# Tuning a minibinder against RecO

The binder covers a largely helical surface of RecO, a DNA repair protein from Bacillaceae, where aliphatic and aromatic side chains lie among polar and charged ones.

Target sequence: MLEKVKGIVLKTQEYGETHKIVTLFGEQTGKITAIARGANKPRSKMTAITQPFIYAENFLYLNARGLSTLQQGDVIDSFRGIREDIIKTAYAAYIAELTDKIMERHEADAFLFKQLYLTLKEYLRVKNQQFRL

Starting design, a 91-residue minibinder: MTIIERLQERADKMKNSRGKRFLLAQIRIVVFFDAIEEAVASGGSTEEVKEDLREYLEEVREDMEESRKNPDLAKIYKAHYEVVARMLGRL

In silico complex, binder last:
Amino acid sequence: MLEKVKGIVLKTQEYGETHKIVTLFGEQTGKITAIARGANKPRSKMTAITQPFIYAENFLYLNARGLSTLQQGDVIDSFRGIREDIIKTAYAAYIAELTDKIMERHEADAFLFKQLYLTLKEYLRVKNQQFRL
Amino acid sequence: MTIIERLQERADKMKNSRGKRFLLAQIRIVVFFDAIEEAVASGGSTEEVKEDLREYLEEVREDMEESRKNPDLAKIYKAHYEVVARMLGRL
């Protein structure tokens, strides 16, 4: 049925003219590949939850053997400061790529999830600590 | 405490594991990213950083080869190699 998955978007890719395929790293589910239908349309309501590094509560029809379907979701943390800095964006992309490449599908890893979250939430904030304190 | 020092402290407390190898790989990515930022900020060349990256890639390649009997470790080293090679290719 429709399942709730708290996860961070590791990467996205266009699929057809209007869809996206999203790779999510779910806190309790591991890595999930899902289609987000209509997510690439102008003014899509799915735009926020189908961007890289978005941490959201996602509502999916899970498919253990294939492509899941992302129906909707609620953003928990967008880590907004990352997208406003090209250097931070590049760093986040490399760490997300590392995460994506080492995780198997549907393999949960609470340590790696927490580490990725802390990287996006705290490291990028702390990296600028010397300017703010 | 720097982010590198924080990451190293966490890694030092861990047994040899996928999590530890992820942290160690992350540290190296941070180190290279800081070096790139410094070279660019000073208006200097990135050639020294490129040379350091090439040397590091060789180290990782050797680690990959030494780990081929351990699929979990081999996968981590391969992923790390690919990420660092991408960094070098963008310089």

All structures here are computed, and every gain, loss or tie is an estimate rather than a measurement. Each candidate carries binder mutations made on the current lead, the best design so far, and is compared with it.

## 1. Q26→D/E37→K

Binder Q26 packs against target I95 and hydrogen-bonds to target Q115 and T119, while binder E37 touches target I87 and pairs with target K127. The candidate ranks far worse and yields no reliable complex. Burying a carboxylate beside isoleucine or placing lysine near lysine could be costly.

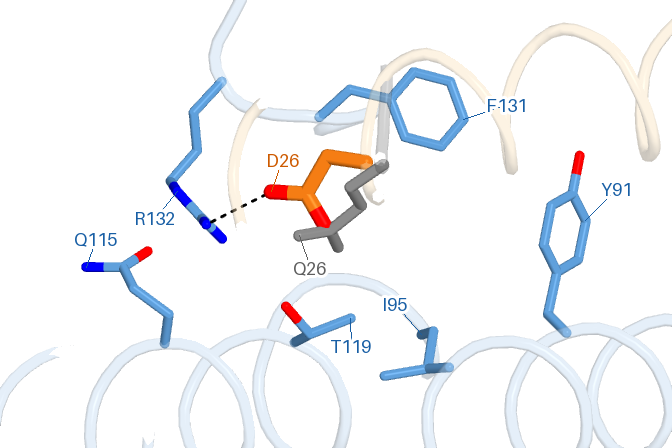
Q26→D near target Y91, I95, Q115 and T119, with the old side chain gray, the new one orange and target residues blue. Each close-up shows one of several predicted models, with close polar atoms joined by dashes; the description keeps to bonds found in a majority of the models.

## 2. F22→M/R90→K

Binder F22 nestles among target L98, T99, I102, L112 and Q115; binder R90 grazes target Y94. The predicted effect is strongly negative. Lysine still grazes Y94, and methionine keeps all but Q115. A flexible chain may fill this hydrophobic site less well than a phenyl ring.

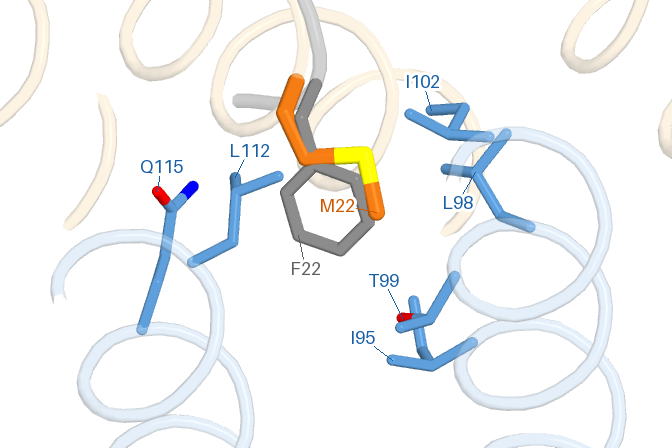
F22→M among target L98, T99, I102, L112 and Q115.

## 3. L7→Q/I76→L

Binder L7 brushes target Q115, and binder I76 rests on target I102. This pair ranks worse. The new leucine still meets I102, but glutamine finds no lasting partner, and binder R18 loses target I102 and L112. Nonpolar packing may have loosened.

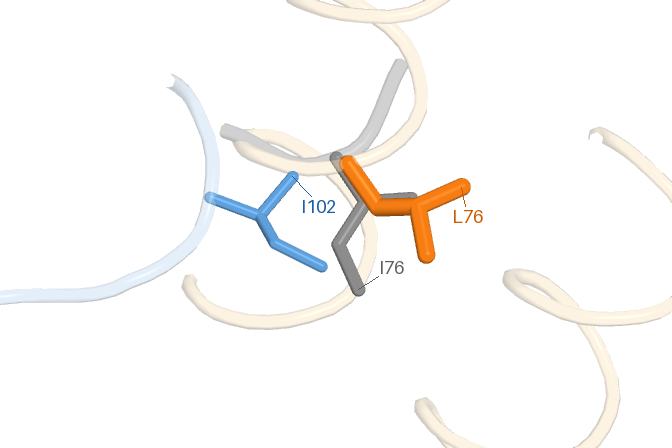
I76→L beside target I102.

## 4. R6→V/V30→A

Binder R6 has no stable contact, whereas binder V30 touches target Y91 and Y123. The candidate is predicted to bind better and becomes the current lead. Valine reaches target E122, alanine keeps Y91, and binder R10 gains target L118 and the Q115 backbone. Smaller side chains may let the first helix settle closer, outweighing the lost salt bridges to target K127.

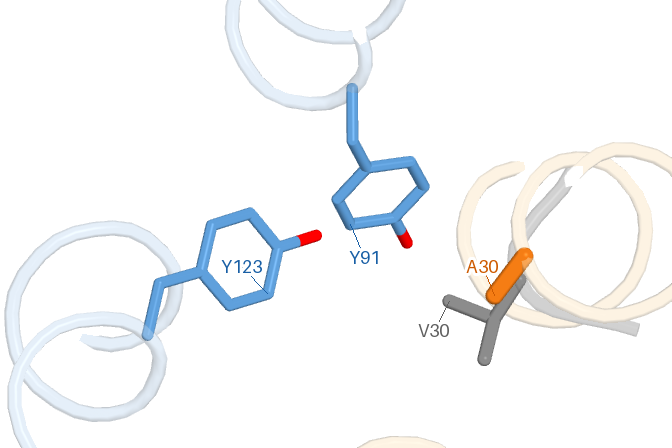
V30→A beside target Y91 and Y123.

## 5. N16→Q/E37→Q

Binder N16, in a loop, leans on target F111, and binder E37 on target I87. The predicted effect is positive, so both mutations carry forward. Each glutamine only skims its partner, although binder I29 gains target L98. The contacts offer little explanation; shedding an unpaired charge may help.

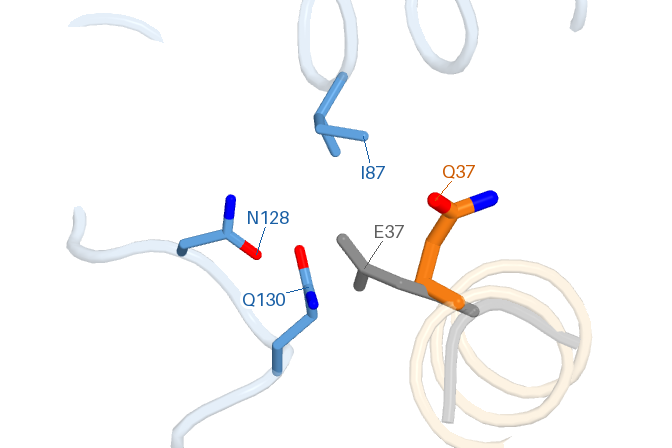
E37→Q near target I87, N128 and Q130.

## 6. D34→Y/K75→S

Binder D34 lies against target Q129. Binder K75 packs along target I102 and forms a salt bridge with target E104. Ranking far worse, this candidate has no dependable bound model. Serine is too short and uncharged to replace lysine, and tyrosine may crowd the target's loop.

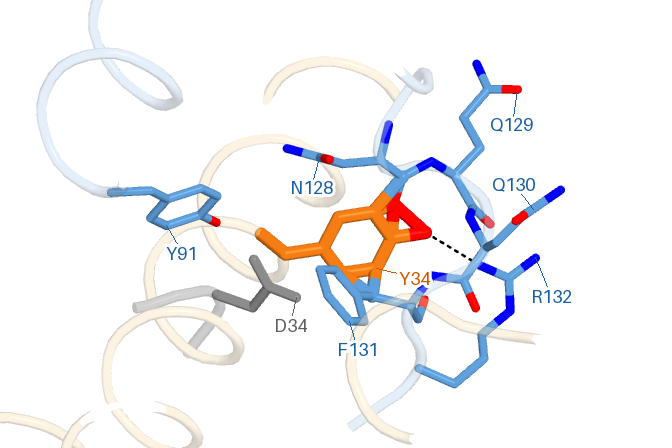
D34→Y near target Q129, Q130, F131 and R132.

## 7. L23→M/A79→G

Binder L23 scarcely meets target Q115, while binder A79 sits against target K101 and I102. Binding is predicted to be much worse. The binder shifts: methionine lands on target L98, K101 and I102, glycine holds no contact, and binder R10 loses its hydrogen bonds to target Q115. Glycine may also weaken the helix.

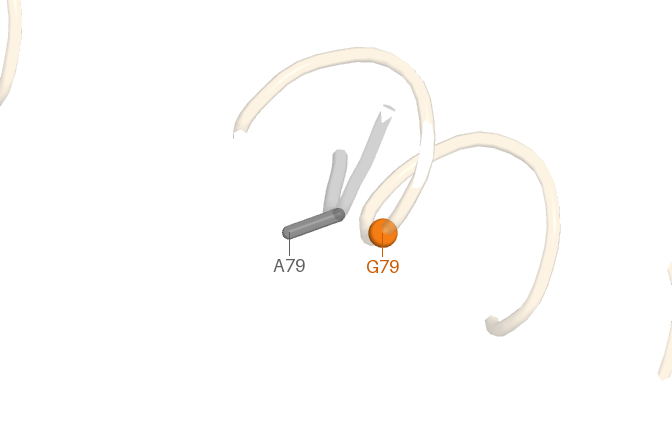
A79→G, with the old binder overlaid on the new pose and no target residue near enough to draw.

## 8. I3→F/Q26→M

Binder I3 touches target E122, Y123 and V126; binder Q26 contacts target I95 and hydrogen-bonds to target T119. The candidate ranks better and takes over as the current lead. Phenylalanine adds target Y91, T119 and F131, with a backbone hydrogen bond to F131, which binder I4, A30 and F33 now also touch. Methionine packs among target I95, Q115, L116 and T119 and makes a backbone hydrogen bond with Y91. Broader hydrophobic burial probably helps, though neither mutation can be credited alone.

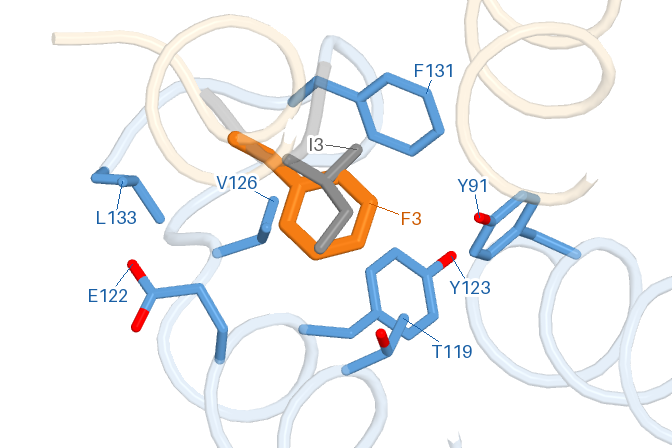
I3→F among target Y91, E122, Y123, V126 and F131.

## 9. G19→A/A85→T

Binder G19 lightly touches target Q115, and binder A85 has no regular partner. The predicted effect is neutral, leaving the current lead in place. Alanine picks up target F111 while threonine stays clear of the target, suggesting that one peripheral contact adds little.

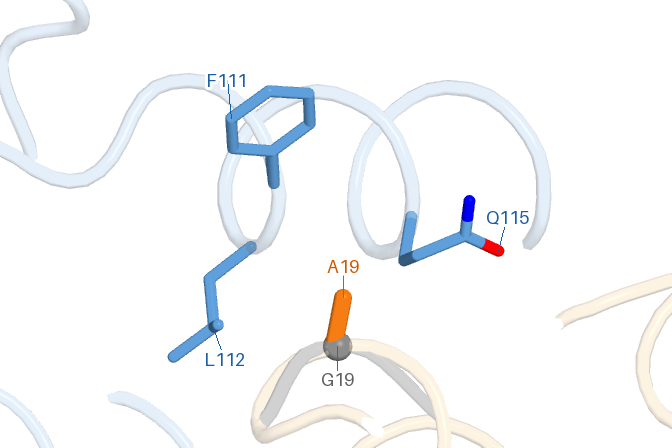
G19→A near target F111, L112 and Q115.

## 10. R18→K/I76→V

Binder R18 pairs with target D109 and covers target L112; binder I76 contacts target I102. The candidate is predicted to bind far worse. Lysine preserves the salt bridge but loses L112, and valine hardly reaches I102. Keeping the charge apparently cannot make up for thinner packing.

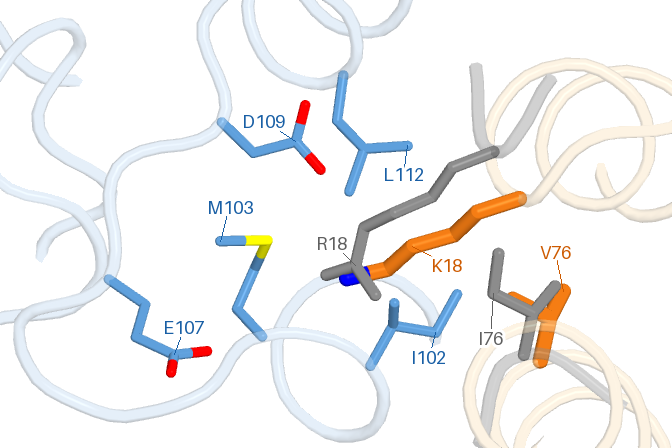
R18→K/I76→V near target I102, D109 and L112.

## 11. L7→Y/F22→W

Binder L7 now rests on target T119, and binder F22 fills its site between target L98, I102, L112 and L116. The pair ranks much worse. Tyrosine hydrogen-bonds to T119 and tryptophan to target T99, but binder F3 loses target Y91, T119 and V126. The extra bulk may pry the first helix away.

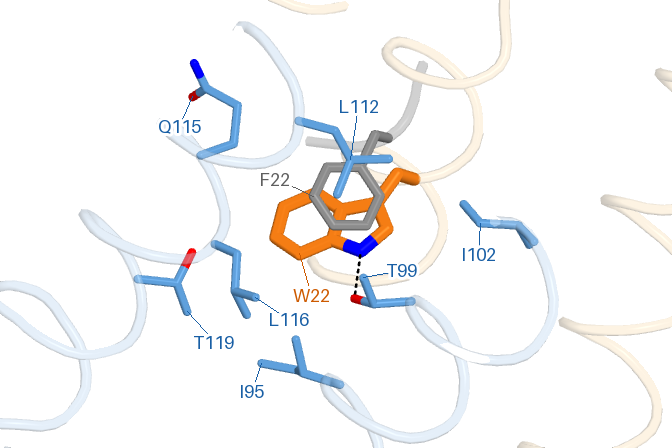
F22→W among target I95, T99, I102, L112 and L116.

## 12. R10→K/M87→F

Binder R10 hydrogen-bonds to target Q115 and T119 and lies along target L118; binder M87 meets target Y94. A large negative effect is predicted. Phenylalanine retains Y94, but lysine keeps only Q115, and binder F3, V6 and L7 all lose contacts. Arginine's branched tip may anchor this helix by bridging two partners.

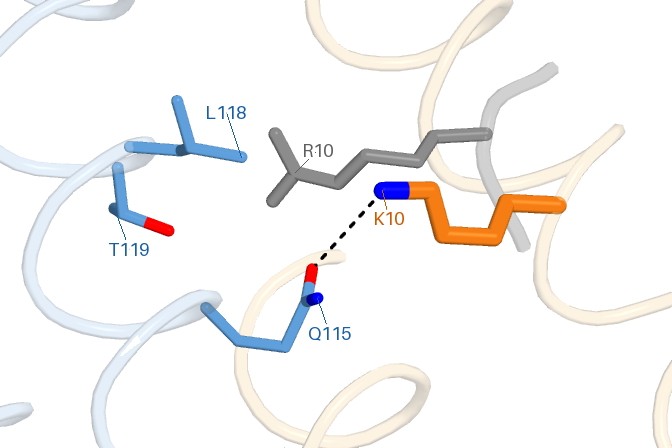
R10→K beside target Q115, L118 and T119.

## 13. R10→N/I76→V

Binder R10 spans target Q115, L118 and T119, and binder I76 adjoins target I102. This candidate ranks far worse. Valine holds I102 here, but asparagine just brushes Q115, and binder F3, V6 and L7 again shed contacts. The shorter side chain probably cannot bridge the site.

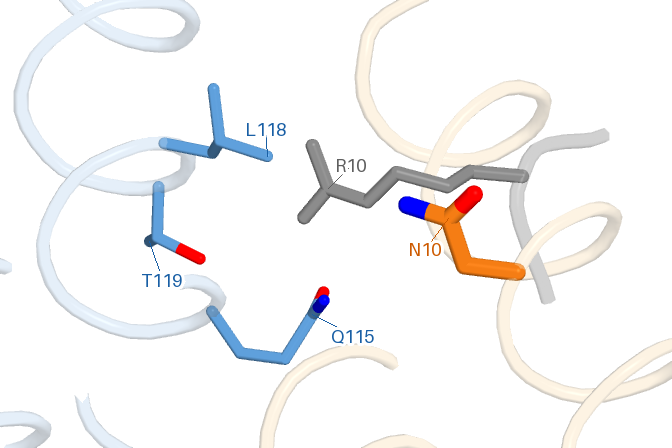
R10→N beside target Q115, L118 and T119.

## 14. L7→E/A25→R

Binder L7 and A25 touch target T119 and L98, respectively. The predicted effect is sharply negative. Glutamate finds no partner, arginine skims L98, and binder F3, I4 and A30 lose target F131. Charges seem poorly suited to these close-packed positions.

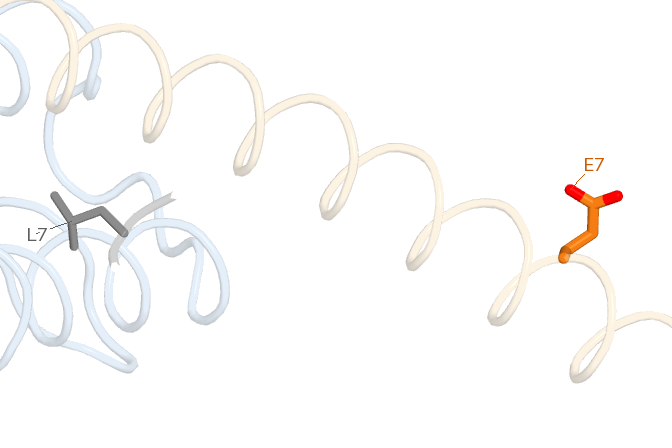
L7→E, with the old binder superimposed on the new pose and no target residue within drawing range.

## 15. M14→F/I76→V

Binder M14 reaches from its loop to target Q115, while binder I76 abuts target I102. The result ranks far below the current lead. Phenylalanine turns to target F111, valine nearly loses I102, and binder R18, I29 and F33 each give up a contact. The new aromatic pairing apparently fails to offset these losses.

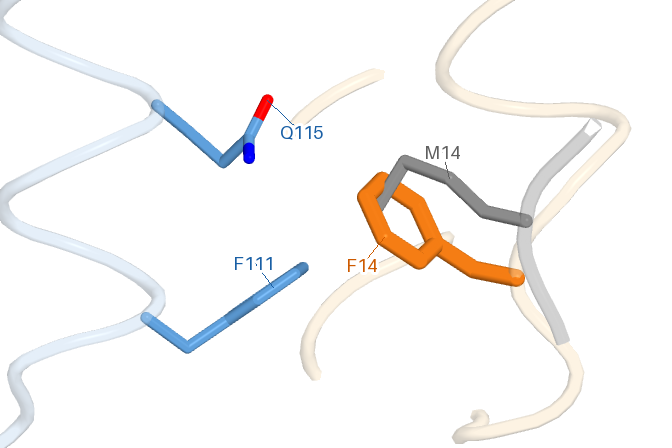
M14→F near target F111 and Q115.

## 16. L23→S/A25→F

Binder L23 grazes target Q115 and T119; binder A25 faces target L98. The candidate is predicted to bind much worse, and its placement is uncertain. Phenylalanine may not fit where alanine does, or serine may remove leucine's support for the binder's fold.

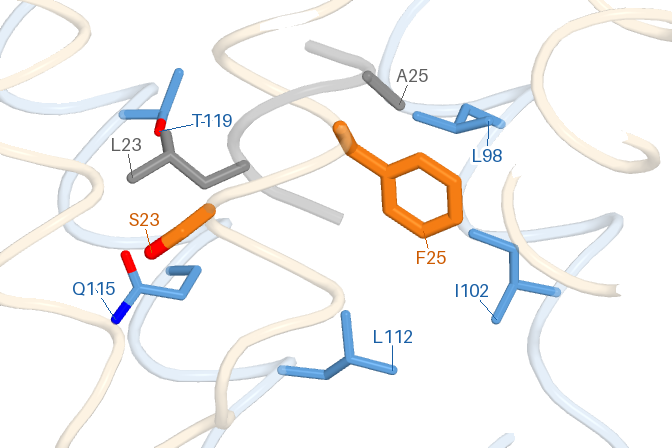
A25→F/L23→S overlaid on the earlier pose, near target L98, I102, Q115 and T119.

## 17. A25→I/M87→K

Binder A25 contacts target L98, and binder M87 target Y94. Together the mutations rank far worse. Lysine keeps Y94 and gains a salt bridge to target E97, yet isoleucine only brushes L98, and binder F22 loses target T99 and Q115. Bulk at position 25 may unseat its neighbors.

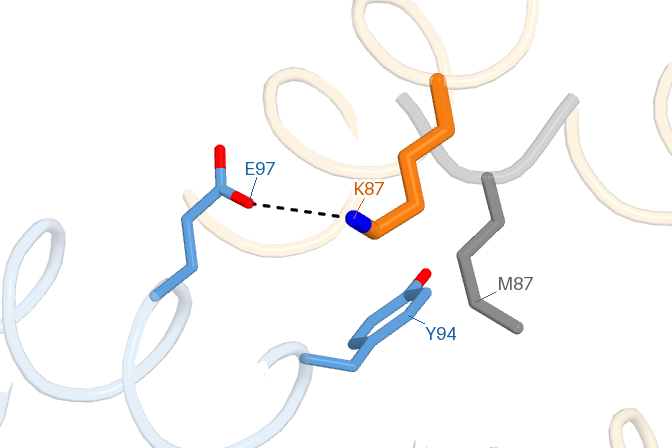
M87→K beside target Y94 and E97, with the old binder overlaid on the new pose.

## 18. R10→T/V83→H

Binder R10 hydrogen-bonds to target Q115 and T119, and binder V83 tucks between target Y94, E97 and L98. The predicted effect is heavily negative, with no trustworthy pose. Threonine lacks arginine's reach, and histidine may be too large and polar for valine's niche.

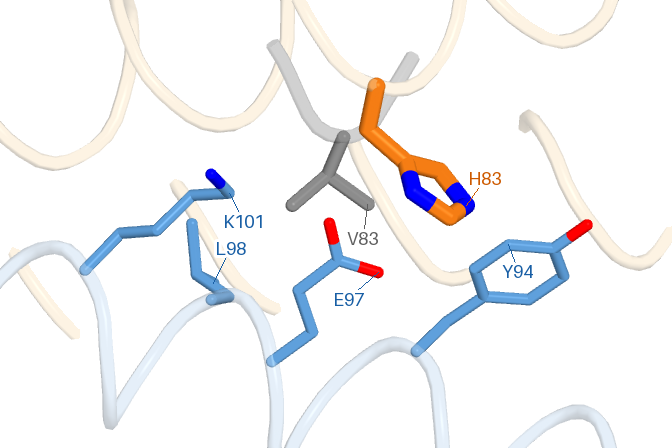
V83→H overlaid on the earlier pose, among target Y94, E97, L98 and K101.

## 19. M26→Q/R86→K

Binder M26 packs among target I95, Q115, L116 and T119; binder R86 pairs with target E97. Predicted binding is far worse. Lysine keeps the salt bridge, and glutamine hydrogen-bonds to target Y91, Q115 and T119, but the L116 contact disappears and binder V6, L7 and R10 lose contacts. This site seems to prefer nonpolar filling to extra hydrogen bonds.

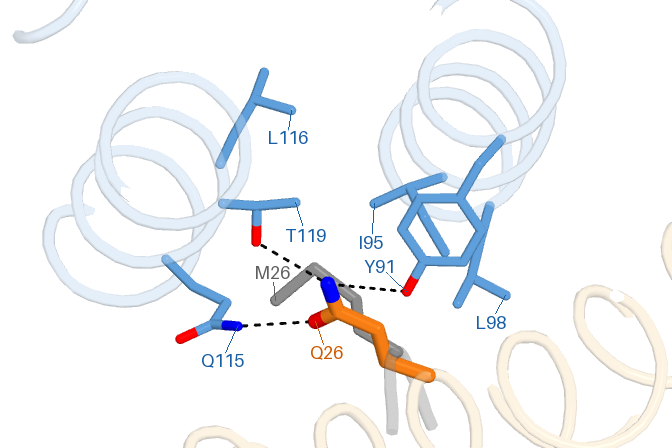
M26→Q among target Y91, I95, Q115, L116 and T119.

## What this target wants

Candidate 8 is the overall best, combining I3→F, R6→V, N16→Q, Q26→M, V30→A and E37→Q. It ranks far better than the start, with a confidently modelled interface.

Final sequence: MTFIEVLQERADKMKQSRGKRFLLAMIRIAVFFDAIQEAVASGGSTEEVKEDLREYLEEVREDMEESRKNPDLAKIYKAHYEVVARMLGRL

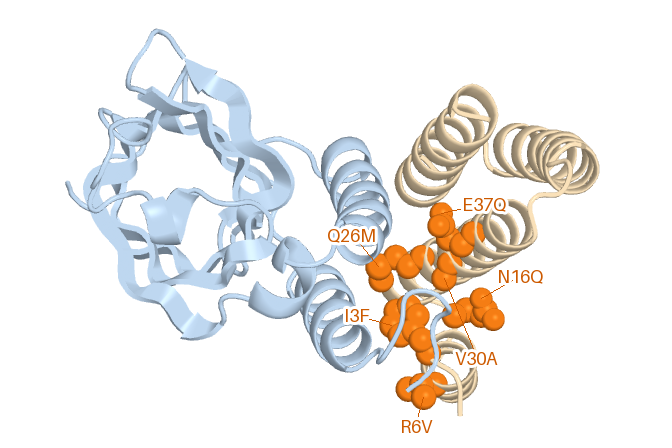
The final complex, with the target pale blue, the binder pale orange and side chains that differ from the start as orange spheres.

Because mutations came in pairs, single-position preferences are inferences. The predictions favor a hydrophobic center: binder F22 against target L98, I102 and L112, binder M26 against target I95 and L116, and binder F3 and F33 around target Y91 and F131. Binder A25, A30 and A79 suit small side chains, while L7, I76, V83 and M87 supply medium-sized nonpolar ones.

Around this center, the models favor long charged side chains: binder R10 bridging target Q115 and T119, and binder R18, K75 and R86 pairing with target D109, E104 and E97, respectively. They argue against shortening these residues, enlarging position 25, resizing F22 or putting charge at 7 or 26. A new hydrogen bond or salt bridge is not predicted to pay when nearby packing is lost.